# Designing a minibinder against an Actinomadura anti-sigma factor antagonist

The target is an anti-sigma factor antagonist from Actinomadura.

Target sequence: MTLQNEPERSSGGTVTTDAAMTRTVHRSTWEASADELQLVHRVLLNRVTLIAVAGEVDLATAPQLRAYCERHAPPESARHVVFDLSEVTFMDSSGFQILLDAHLAAARNGATVRVAALPPLVRRVFGVLRLGEHIPVHDTVRQALAAVLTAPGRARTPHRPTAQVEKTGA

Starting binder: PSRFSPKVRALLDNILAGWEALKSGGSPAALALAEEYFRRAEEIADNLTEEEWEELLRMIRQQ

All structures and binding effects described here are predicted by computation; none is measured in the laboratory.

## 1. Position 46

The first design changes D to V at position 46, in the binder's second helix, where D46 has no steady target contact. Predicted binding is essentially unchanged. V46 finds no partner either, and the starting binder remains the current lead.

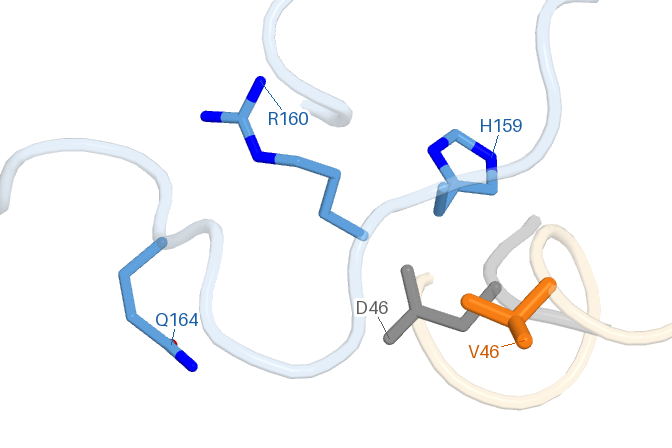
D to V at position 46 near target H159, R160 and Q164, with the old side chain gray, the new one orange and target residues blue. Here and below, any dashes link polar atoms that lie close in one sampled model; the text goes by what most predictions agree on, which may be fewer bonds.

## 2. Position 28

P28, also in the second helix, makes no lasting contact, and the edit is P to F at position 28. The score is about level. The aromatic ring gains no hold on the target, and the edit is dropped.

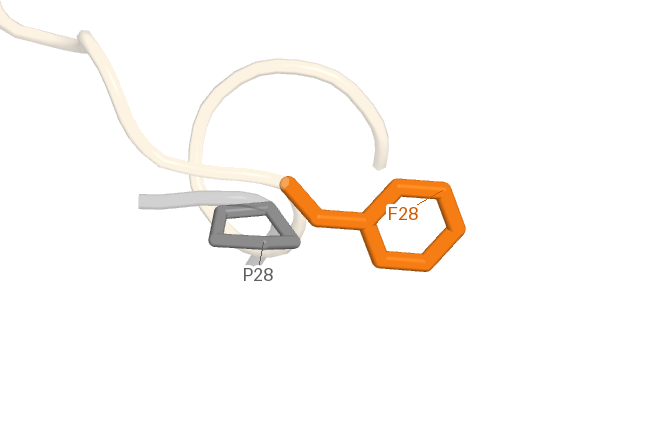
P to F at position 28, superimposed, with no target residue close enough to draw.

## 3. Position 31

This design changes L to M at position 31, a second-helix residue resting against target T29. The modelled interaction holds steady. Methionine, similarly hydrophobic, keeps that contact, and the current lead stays.

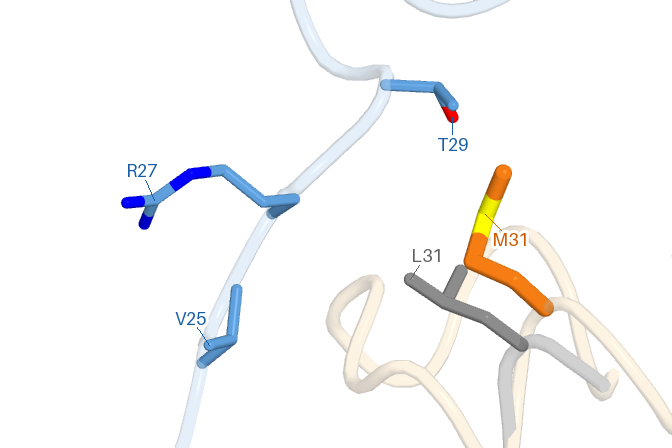
L to M at position 31, with target V25, R27 and T29.

## 4. Position 23

The edit is K to W at position 23, in the first helix. K23 forms a salt bridge with target D84, lies against W30 and A52, and hydrogen-bonds to W30 through the backbone. The edit is predicted to destabilize the complex severely and is rejected. No reliable binding arrangement emerges, so new contacts cannot be assigned. Lost charge pairing and the ring's bulk are plausible causes.

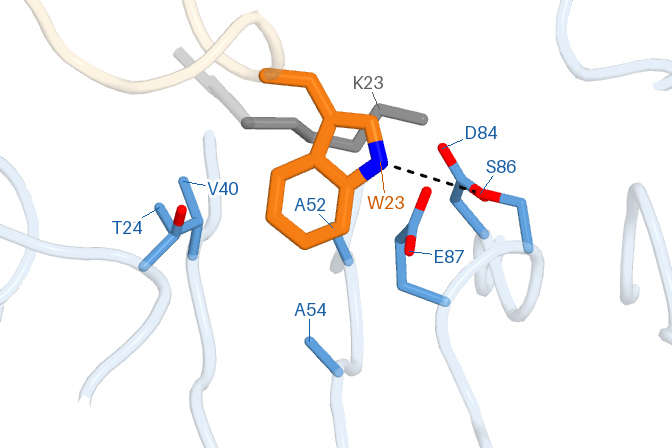
K to W at position 23, with target residues including V40, A52 and D84.

## 5. Position 59

M59, in the third helix, has no steady target contact, and this design changes M to E at position 59. Predicted binding is stronger, making this the current lead. E59 does not engage the target either, although binder L11 gains contact with target L149. Glutamate may suit an exposed site better, but its contacts do not explain the gain.

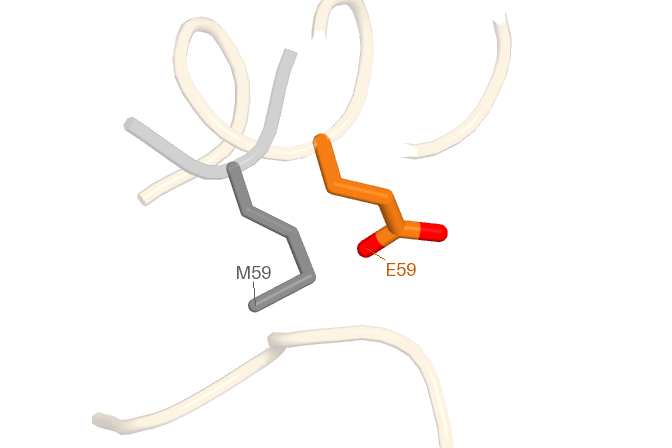
M to E at position 59, superimposed, with no target residue in range.

## 6. Position 46

The edit D to S at position 46 again replaces an aspartate without a partner. The design scores much like the current lead and is not kept. S46 stays unengaged, while binder L11 loses target L149 and binder K23 loses a backbone hydrogen bond to target R27, suggesting that both contacts are dispensable.

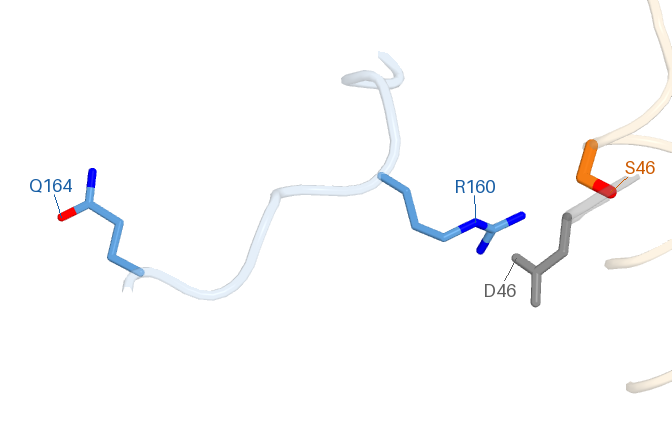
D to S at position 46, with target R160 and Q164.

## 7. Position 23

Here the edit is K to L at position 23. In the current lead, K23 pairs with target D84, contacts W30 and A52, and makes backbone hydrogen bonds with R27 and W30. The modelled interaction gets weaker, and lysine is retained. L23 only grazes target R27, V40, A52 and D84, and neighbouring binder L22 loses its packing and backbone hydrogen bond with target T29. Leucine, like tryptophan, cannot form the salt bridge, so the positive charge probably matters.

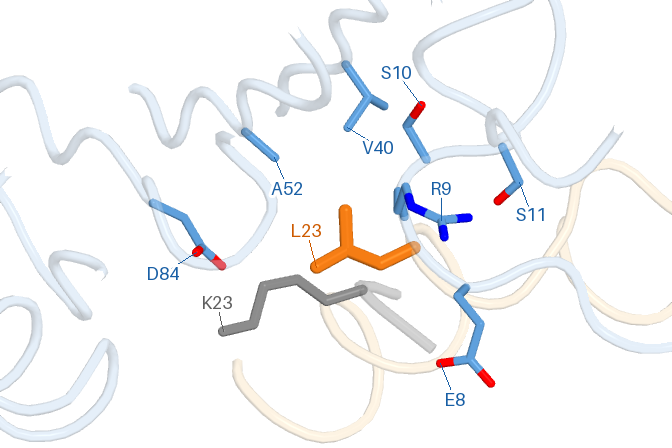
K to L at position 23, with target residues including V40, A52 and D84.

## 8. Position 31

This design changes L to F at position 31, beside target T29. Predicted binding stays comparable, so the current lead stands. F31 preserves the contact, while binder L11 loses target L149. The site apparently accepts several hydrophobic shapes without preference.

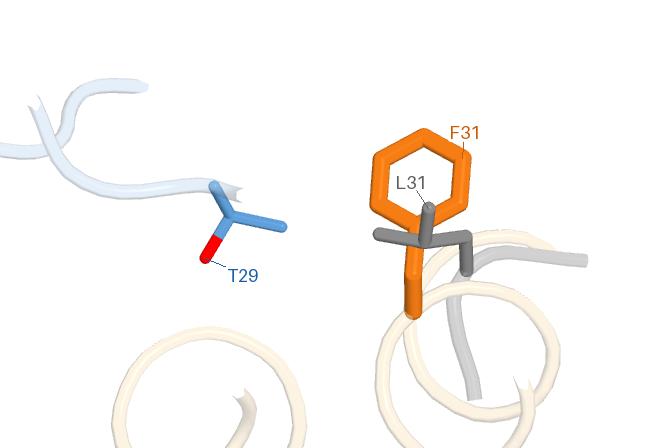
L to F at position 31, with target T29.

## 9. Position 12

Binder L12, in the first helix, sits against R142, L145, A146 and L149 on a target helix. The edit, L to M at position 12, leaves the score about the same and is not adopted. M12 keeps all these partners, as might be expected of a flexible nonpolar chain, though binder L11 again loses L149.

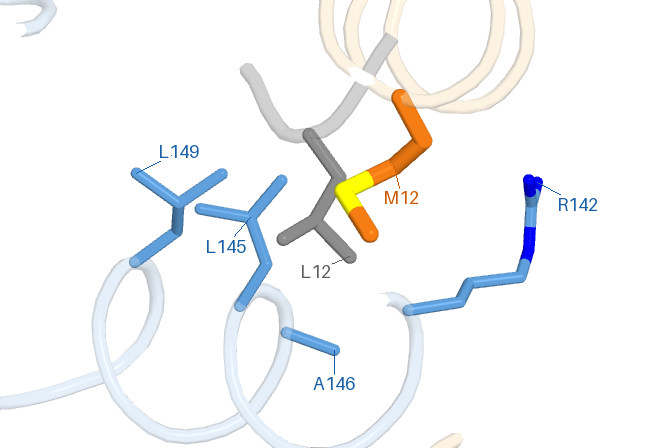
L to M at position 12, with target R142, L145, A146 and L149.

## 10. Position 57

The edit L to G at position 57 removes a third-helix side chain that rests on target T150. It is predicted to stabilize the complex, and the design becomes the current lead, retaining E59. G57 hardly reaches T150, and binder L11 loses target L149. Less bulk may let the helix settle more comfortably, but the contacts alone do not account for the improvement.

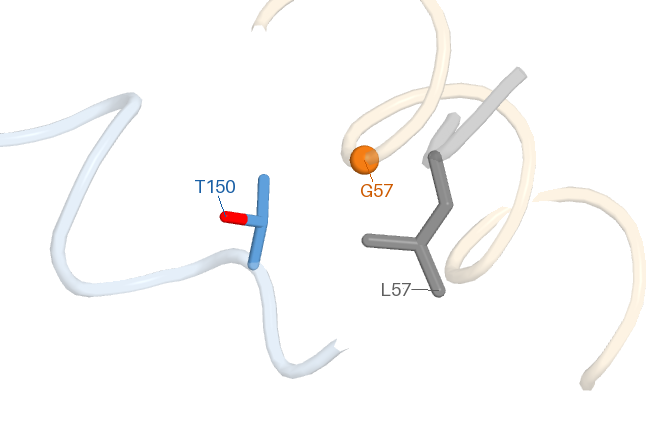
L to G at position 57, superimposed, with target T150.

## 11. Position 42

Binder E42, in the second helix, leans on target L45, and this design changes E to D at position 42. The modelled interaction is little altered, and glutamate stays. The shorter aspartate merely brushes L45, suggesting that this contact contributes little.

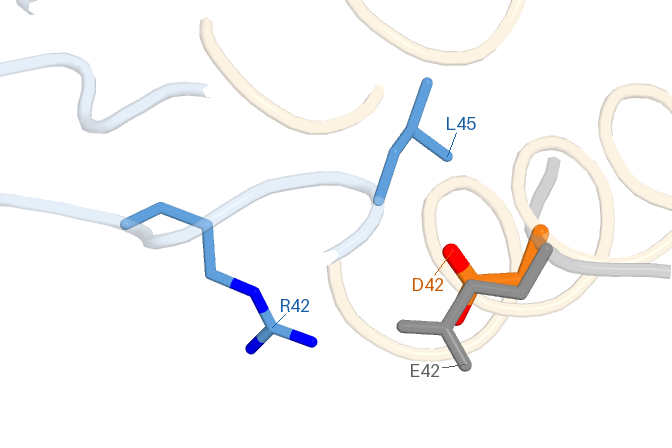
E to D at position 42, with target R42 and L45.

## 12. Position 24

The edit is S to T at position 24, where the first helix ends and serine skims target R27. The design is level by the score and is set aside. T24 has no steady contact, so the original touch seems incidental.

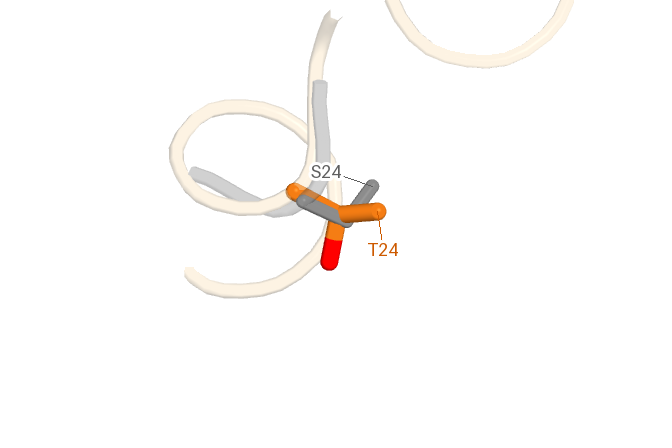
S to T at position 24, superimposed, with no target residue near enough to show.

## 13. Position 60

This design changes I to A at position 60, a third-helix residue lying against target A146 and T150. It is superior by the score and becomes the current lead, keeping E59 and G57. A60 now contacts target A146 and A147. A methyl group probably fits these small residues more closely than branched isoleucine does.

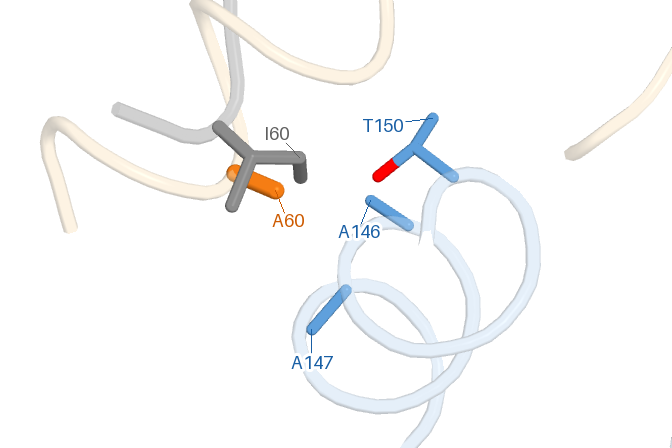
I to A at position 60, with target A146, A147 and T150.

## 14. Position 56

Binder L56, in the third helix, also contacts target A146 and T150. With L to P at position 56, predicted binding is about the same, and the current lead is kept. Proline, which tends to disrupt helices, makes no steady contact, and the binder shifts. Its F4 takes up target A146 and T150, and its L11 reaches target L45. Meanwhile, binder L16 loses target L145, and binder E20 moves away from the like charge of target D84. These gains and losses may cancel.

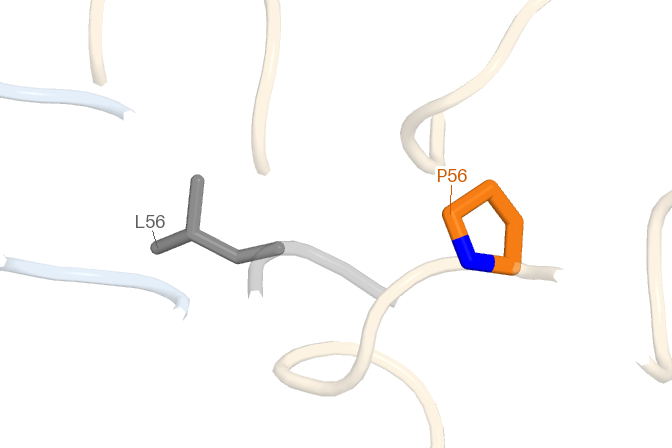
L to P at position 56, superimposed, with no target residue in range.

## 15. Position 12

The edit is L to H at position 12, where leucine now contacts target R142, L145 and A146. The design is inferior by the score and is discarded. H12 keeps only A146, and binder L56 loses that residue, although binder G26 gains a backbone hydrogen bond to target S28. Since methionine is tolerated, the site probably needs a pliable nonpolar chain rather than a polar ring.

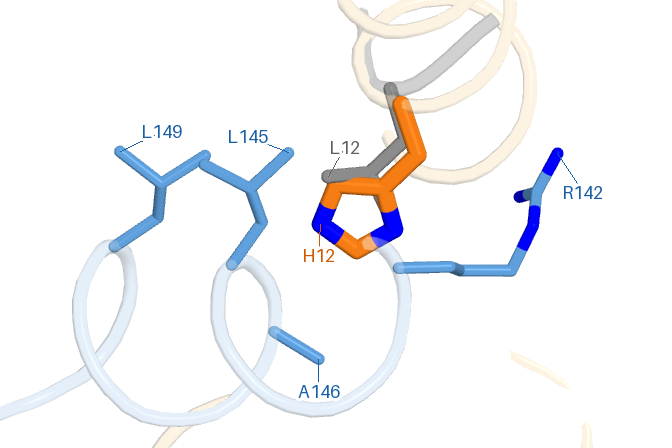
L to H at position 12, with target R142, L145, A146 and L149.

## 16. Position 46

This design changes D to T at position 46, which still lacks a target partner. The modelled interaction is effectively unchanged, and aspartate remains. Like valine and serine, threonine makes no steady contact, consistent with a site outside the interface.

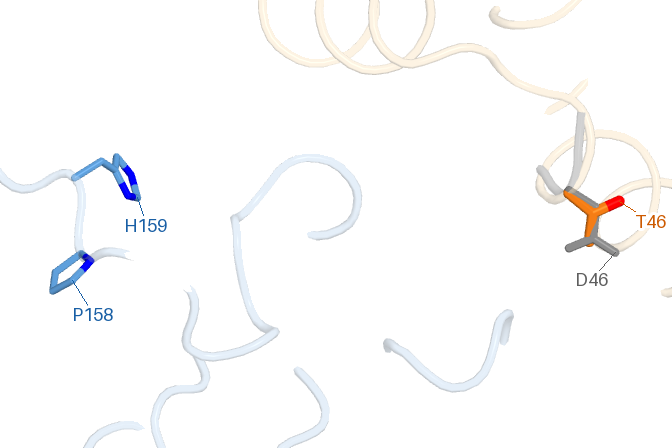
D to T at position 46, with target P158 and H159.

## 17. Position 13

Binder D13, in the first helix, forms a salt bridge with target R142. The edit D to E at position 13 has no clear effect on predicted binding and is not carried forward. E13 loses the bridge, while binder E42 gains a hydrogen bond to the backbone of target L45 and binder L56 meets target L149. Either the bridge is worth little or these contacts compensate.

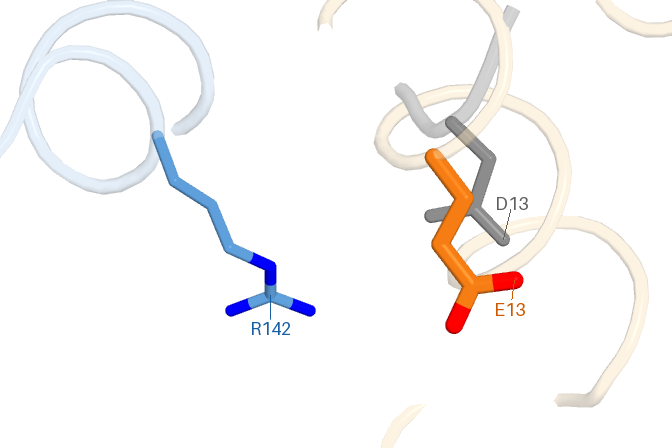
D to E at position 13, with target R142.

## 18. Position 25

The edit is G to Q at position 25, in the loop after the first helix, where glycine lightly touches target H26 through W30. The score barely moves, and the current lead holds. Q25 only brushes target Q38, and binder E42 and L56 gain the same contacts as in the previous design. The loop apparently does not require glycine here.

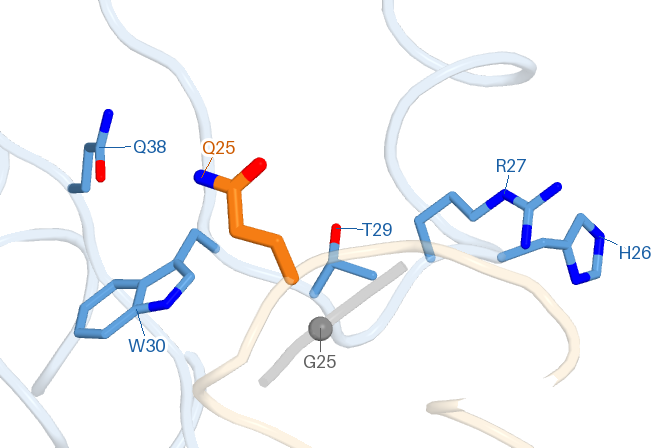
G to Q at position 25, with target H26, R27, T29, W30 and Q38.

## 19. Position 19

This design changes W to R at position 19, in the first helix. W19 nestles against target strand residues V40, H41, R42, L50, I51, A52 and D84, and hydrogen-bonds to D84. Predicted binding is far weaker, and tryptophan is retained. The model finds no dependable placement for the binder. Arginine probably cannot replace the broad ring, and would bring positive charge into a partly hydrophobic site beside target R42.

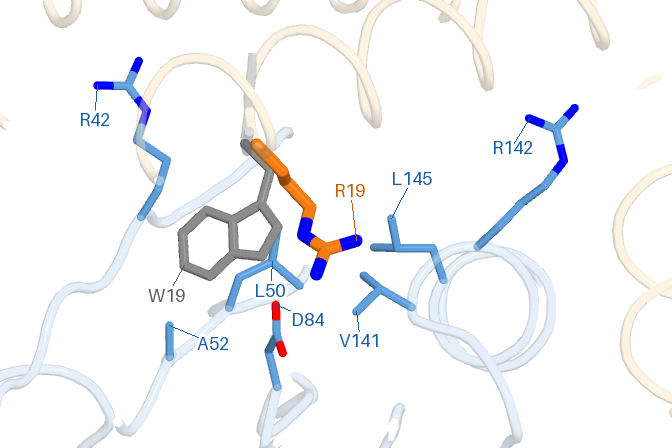
W to R at position 19, laid onto the earlier pose, with target residues including R42, L50, A52 and D84.

## What the predictions favor

The best design overall is design 13, combining L to G at position 57, M to E at position 59 and I to A at position 60. It is far superior to the start by the score, and its interface is predicted with confidence.

Final binder: PSRFSPKVRALLDNILAGWEALKSGGSPAALALAEEYFRRAEEIADNLTEEEWEELGREARQQ

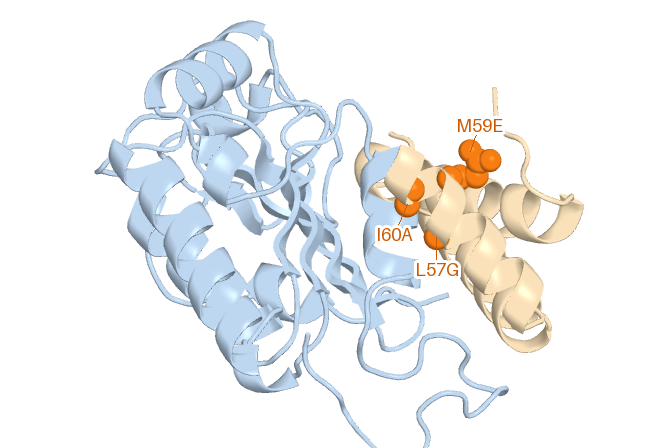
The final complex, with the target pale blue, the binder pale orange and the edited side chains as orange spheres.

The predictions favor an interface carried by the binder's first helix: tryptophan at 19 against the target's strands, lysine at 23 paired with target D84, and leucine or methionine at 12 against the target helix. Binder I15, L16, L22 and F38 add hydrophobic packing, and binder E35 pairs with target R42, though these positions are untested.

In the third helix, the predictions favor small residues at 57 and 60, facing target A146, A147 and T150, and glutamate over methionine at 59. Binder positions 13, 24, 25, 28, 31, 42, 46 and 56 tolerate the edits tried without benefit. The changes to avoid are arginine at 19, hydrophobic replacements for lysine at 23, and histidine at 12.